The starting design was a 93-residue minibinder that sat with its third and fourth helices against the vanillate O-demethylase ferredoxin subunit from Pseudomonadota. Every structure and outcome here was computed, and no binding was measured.

Target: MHTPAPAAALPATEQAFELVLARSQIRLPVEPGESMADVLQLAGIAIDTLCEQGVCGTCATRWLAGAPDHRDSCLSAEEQATHVAVCCARSHGPTLTLDL

Starting binder: DDIKDLFEILFDSDDIEVQLEAIAILIEILKKMGSERYKKLLKILKLMYRLLKEMEEADDGDDDDDGNRRSLLAIIKGLRRKARREYRKIIRN

Predicted complex (target, then binder):
Amino acid sequence: MHTPAPAAALPATEQAFELVLARSQIRLPVEPGESMADVLQLAGIAIDTLCEQGVCGTCATRWLAGAPDHRDSCLSAEEQATHVAVCCARSHGPTLTLDL
Amino acid sequence: DDIKDLFEILFDSDDIEVQLEAIAILIEILKKMGSERYKKLLKILKLMYRLLKEMEEADDGDDDDDGNRRSLLAIIKGLRRKARREYRKIIRN
């Protein structure tokens, strides 16, 4: 039995990360328990949302840099190469850059 | 009533350092209260704090930083309006 490192086995401790908005260079913190969509909407950044469950694709937003943690069920692998569902996705890295 | 005074300072001051000080105290007070009623307001205040700090850091930059500063100010202004609205909801209940 190979037990992964305890912190790696429990994503419930989801790491905070920063969204970088490429067009403004503004950094927005995304805390555990917040979605990217939540933070973007709070900051007044226009995004489209419908289901907010990662199943409809309405919140797909182009990403430019980083390592997205895709959690949606609506984007193909090819779409995920350029877009991220901001209503449900997170980031494997400390930053994720969006084309906003 | 201390909370009310701090929010008035936050809402009416144009001085970044005054705003930062008021927000830091408000965050600590609201965290100690631990009420779910303040959860959204705390999110707004924390984001405002981070963006005000980000704006301070950018002020060391070149002329190109004027666009970043304007964008930050616009977001902060909207957050202040949202904070005022959330606070008014709380005190009415």

On binder helix 3, I44, L47, R50 and L51 covered a nonpolar patch formed by target L28, P29 and L42. Binder E54 hydrogen-bonded to the backbone of target R27, and binder E57 formed a salt bridge with its side chain. On helix 4, N68 bonded to the backbone of target S24, S71 and L72 lay against target I26, I75 met target A43, and L79 met target L42.

N68→R, on helix 4, was superior by the score. The asparagine's bond to the target S24 backbone gave way to one with target Q25, against which the arginine also rested. Its longer reach probably outweighed the cost of approaching the like-charged target R27. This became the working design.

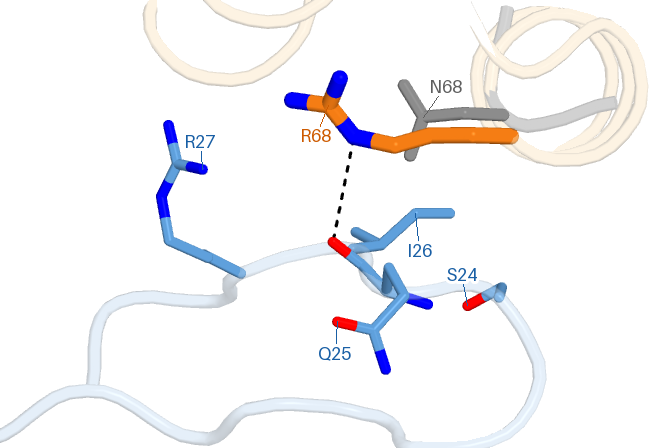
N68→R near target S24, Q25, I26 and R27, with the old side chain gray, the new one orange and target residues blue. Only one of the repeated predictions is pictured each time, with dashes for its possible hydrogen bonds; the text goes by what most predictions agree on, which may be fewer bonds.

L47→E, on helix 3, was predicted to be severely damaging. The leucine had lain against target P29 and L42, and with glutamate the model could not place the binder reliably. Burying a carboxylate against nonpolar side chains likely costs hydration with nothing gained in return.

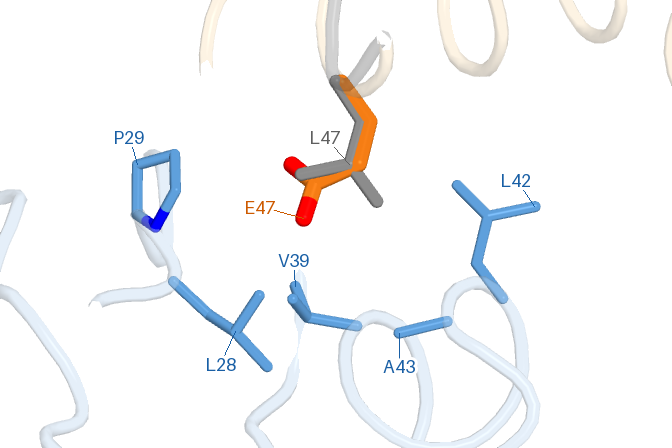
L47→E overlaid on the working design's pose, with target L28, P29, V39, L42 and A43.

L79→F, on helix 4, was strongly disfavored by the calculation. The leucine's contact with target L42 was replaced by an uncertain docking. Phenylalanine is also hydrophobic, so the site appeared sensitive to size or shape as well.

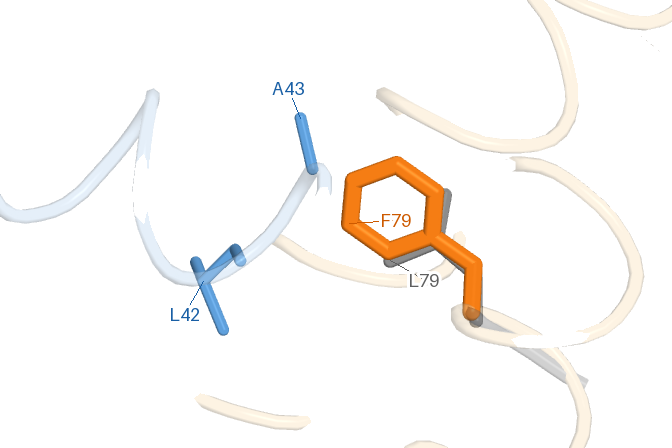
L79→F beside target L42 and A43.

K43→L, R68→K, L79→D and K82→I together were far inferior by the score, and no dependable complex emerged. K43 had only grazed target E34 and L42, whereas R68 and K82 had bonded to the backbones of target Q25 and L42. Putting aspartate's charge next to target L42 was a plausible culprit, but the edits could not be separated.

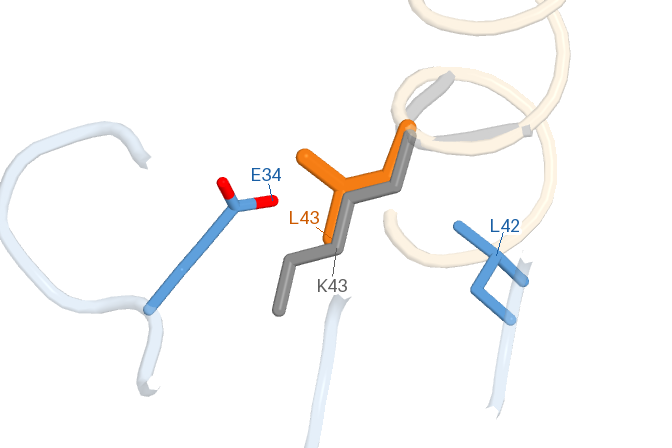
K43→L overlaid on the working design's pose, with target E34 and L42.

For I75→D, on helix 4, the prediction was heavy damage. The isoleucine had covered target A43, and the variant had no well-defined placement. Alanine's methyl group offers a charge no partner, which may explain the loss.

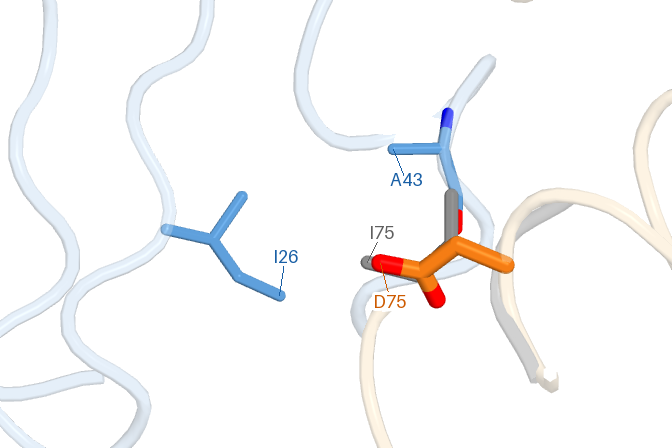
I75→D overlaid on the working design's pose, with target I26 and A43.

E8→M was predicted to be tolerated, with essentially no change. Neither side chain at this helix 1 position made lasting contact with the target, and the edit was not kept.

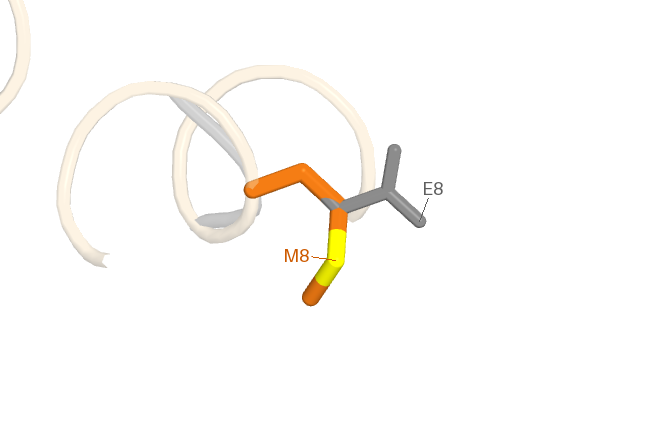
E8→M, with no target residue near enough to draw.

The calculation disfavored K43→Y, on helix 3. Where lysine had skimmed target E34 and L42, tyrosine lay against both and against target V39, while binder I44 regained a contact with target L42. The added contacts did not explain the decline, though a rigid ring may fit this edge poorly.

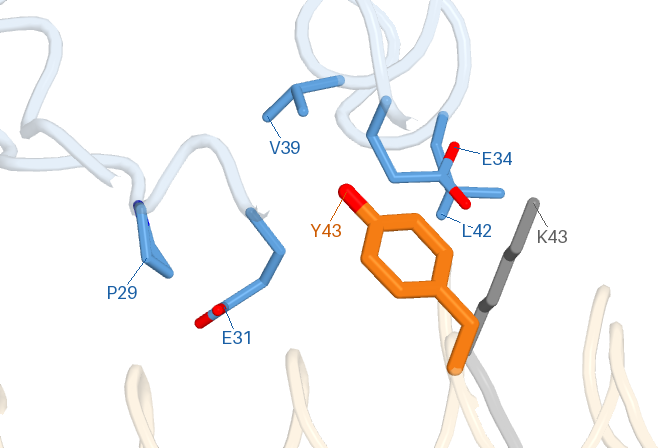
K43→Y among target P29, E31, E34, V39 and L42.

K43→M was neither superior nor inferior by the score. Methionine settled against target E34 and L42, binder I44 met target L42, and binder L47 reached target V39. A flexible chain seemed easier to accommodate than the ring, but brought no advantage, so lysine stayed.

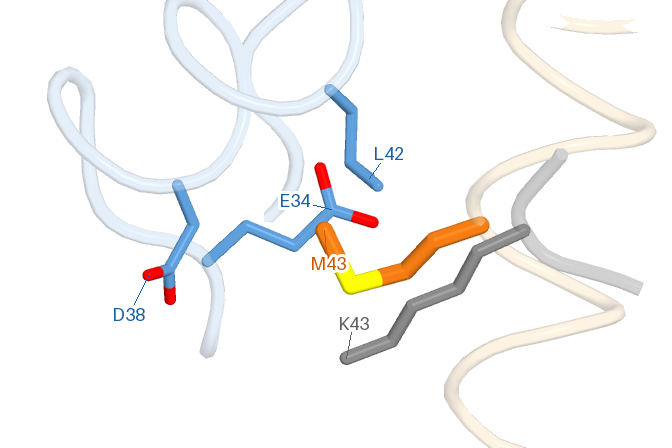
K43→M beside target E34, D38 and L42.

The design combining E54→K, E57→Q, R68→H and L72→E was strongly disfavored, and its position on the target was unresolved. The original residues had all engaged the target strand from Q25 to R27. Lysine in place of an acid beside target R27, loss of the E57 salt bridge, a shorter reach toward target Q25 and a charge against target I26 could each have contributed.

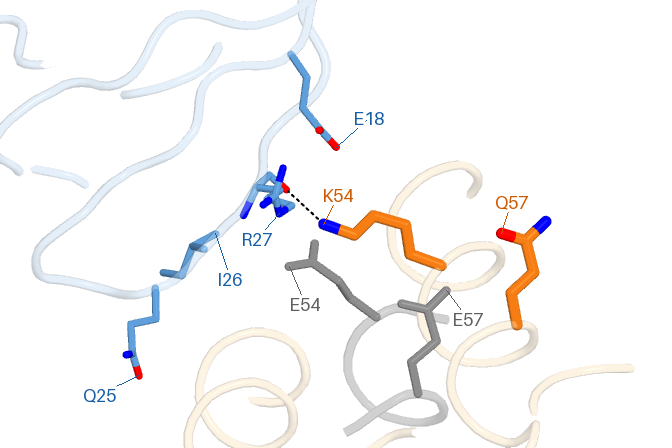
E54→K and E57→Q near target E18, Q25, I26 and R27.

L51→Y, R68→L, S71→T and L79→I were jointly predicted to be very damaging, leaving no trustworthy docking. L51, S71 and L79 had touched target L28, I26 and L42, respectively. Leucine could not supply arginine's side-chain bond to target Q25, and threonine and isoleucine are less suited to helices, but no single cause was isolated.

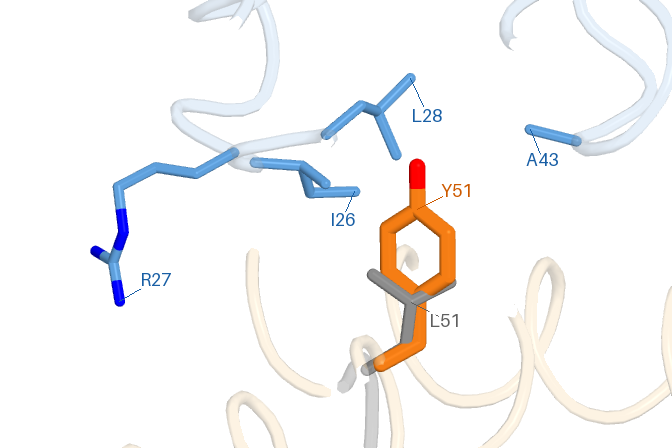
L51→Y overlaid on the working design's pose, with target I26, R27, L28 and A43.

R50→Y, on helix 3, was predicted to be advantageous. Arginine's salt bridge with target E18 was lost, tyrosine kept the contact with target P29, and binder L47 gained one with target A43. Aromatic rings stack well against proline, which may have more than repaid the lost ion pair. The edit joined R68 in the working design.

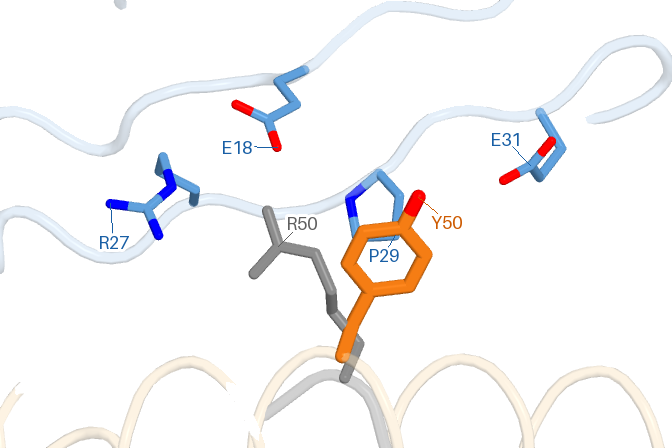
R50→Y near target E18, R27, P29 and E31.

With L47→H, E54→T, I75→A and K82→Y, the design was markedly inferior by the score and could not be docked with confidence. L47 had covered target P29, L42 and A43, and I75 had also met A43. E54 had bonded to the backbone of target R27, and K82 to those of target Q41 and L42. A polar residue at 47 echoed the glutamate result, although any of the edits might have been responsible.

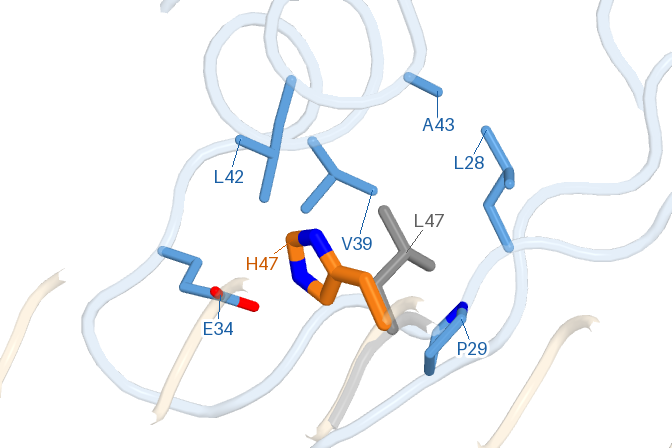
L47→H overlaid on the working design's pose, with target L28, P29, E34, V39, L42 and A43.

K43→L, E54→Q, S71→N and I75→A together were favored by the calculation. L43 lay against target E34 and L42, which lysine had only brushed. Q54 kept the bond to the target R27 backbone but left target I26. N71 stayed against target I26 and added a bond to the target S24 backbone, while A75 only lightly touched target I26 and A43.

Elsewhere, binder L47 traded target A43 for V39, and binder L51 and K82 settled against target L28 and L42, respectively. Binder E57 lost its salt bridge, and binder R68 no longer crowded target R27. No edit could be credited alone, but alanine's acceptance at 75 suggested that aspartate's problem there had been charge more than size. All four entered the working design.

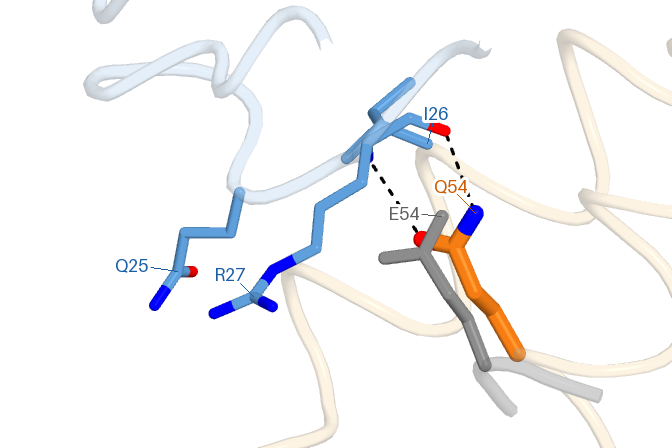
E54→Q beside target Q25, I26 and R27.

L79→E was far inferior by the score. Glutamate only skimmed target L42, A43 and G44, and binder L43 and I44 also lost hold of target L42, with L43 leaving target E34 too. A restored E57 salt bridge and a contact between binder L47 and target A43 did not compensate. Since phenylalanine had also fared badly, leucine's particular nonpolar shape seemed to matter.

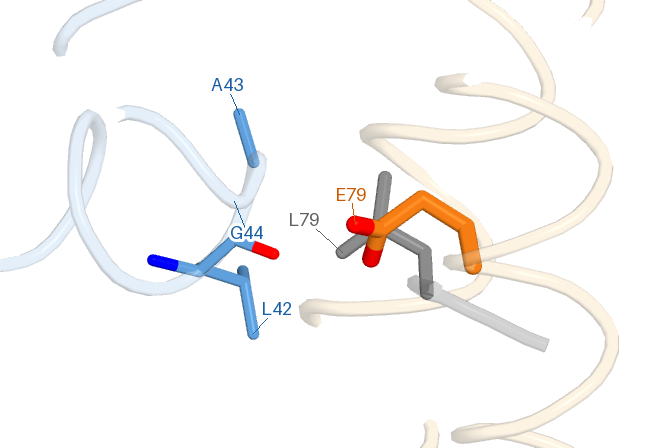
L79→E beside target L42, A43 and G44.

I3→M, on helix 1, left the score about level and was not kept. Neither residue engaged the target consistently.

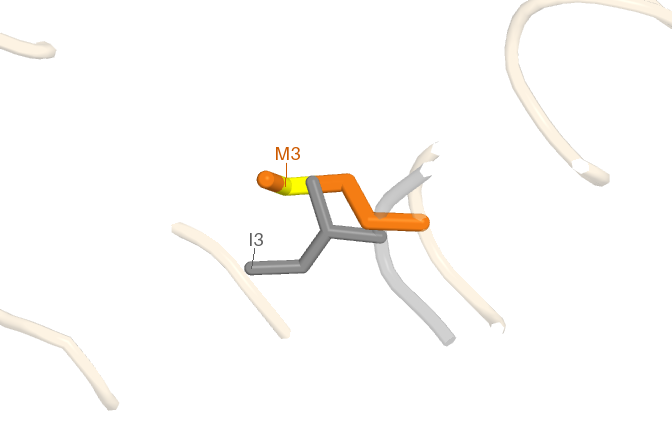
I3→M, with no target residue near enough to draw.

The calculation was indifferent to K40→R, on helix 3. Both side chains were positive and only glanced target L42, so little changed and lysine remained.

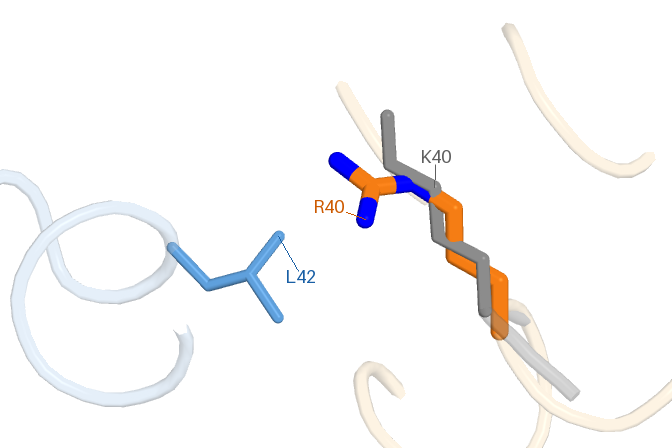
K40→R near target L42.

K46→R, also on helix 3, was predicted to be tolerated, without gain. Lysine had scarcely reached target E34, whereas arginine formed a salt bridge with it and touched target E31. An ion pair at the rim competes with water, perhaps explaining the lack of benefit. The edit was dropped.

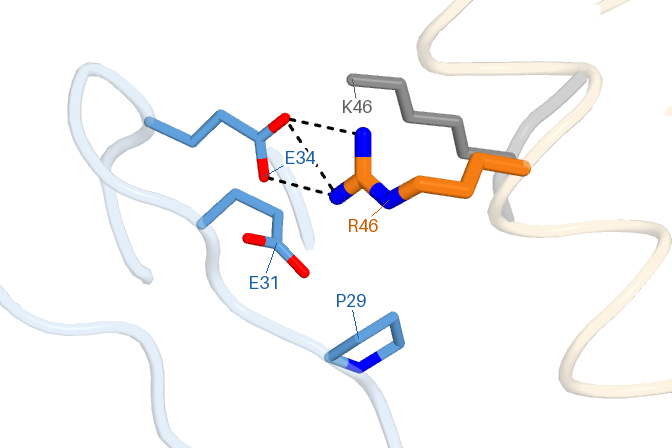
K46→R near target P29, E31 and E34.

K39→R, on the same helix, was predicted to be neutral and was not adopted. Lysine had no persistent partner, and arginine's new bond to the target G33 backbone was probably too peripheral to matter. Here, as in the preceding four designs, binder E57 and R68 were both back near target R27, so that shift seemed unrelated to any particular edit.

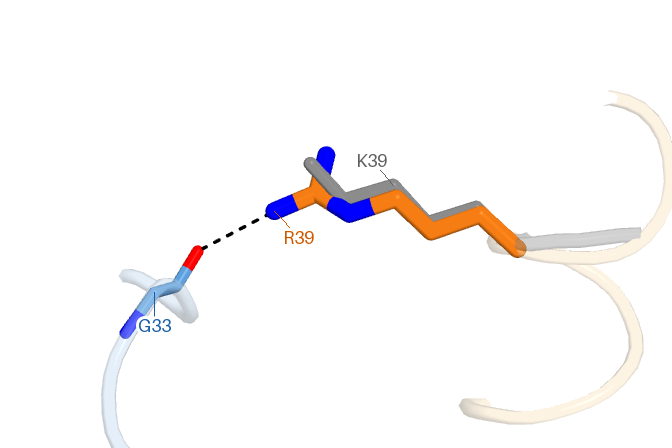
K39→R near target G33.

The best design carried K43→L, R50→Y, E54→Q, N68→R, S71→N and I75→A. It was far superior to the start by the score, with a confidently predicted interface in which Y50 now also hydrogen-bonded to target E18 and lay along target R27, L28 and P29.

Final binder: DDIKDLFEILFDSDDIEVQLEAIAILIEILKKMGSERYKKLLLILKLMYYLLKQMEEADDGDDDDDGRRRNLLAAIKGLRRKARREYRKIIRN

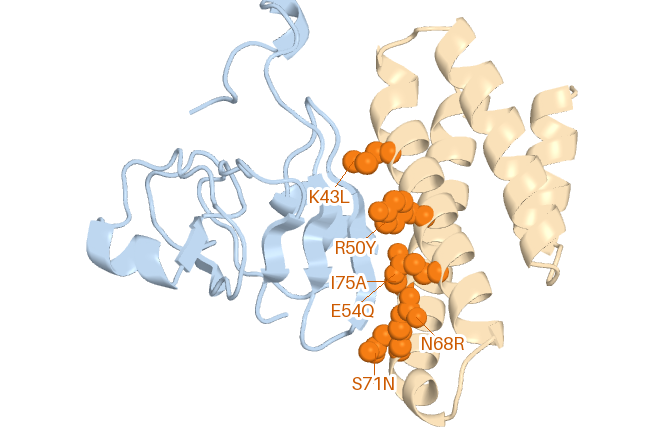
The final complex, with the target pale blue, the binder pale orange and side chains differing from the start as orange spheres.

The predictions favored aliphatic cover for target L28, P29, V39 and L42, supplied by binder L43, I44, L47, L51 and L79, with binder L72 against target I26. Of these, L47 and L79 had the clearest support from single edits. Tyrosine was preferred to arginine at binder 50, beside target P29. Around this core, the favored design used polar side chains to bond to the target backbone: N71 to S24, R68 to Q25, Q54 to R27 and K82 to L42. Alanine sufficed at binder 75, though it, L43, Q54 and N71 were supported only as a group.

The calculation argued against acids at binder 47, 75 and 79, against phenylalanine at 79 and against tyrosine at 43. Arginine swaps at the rim and methionines on helix 1 brought no predicted gain in binding.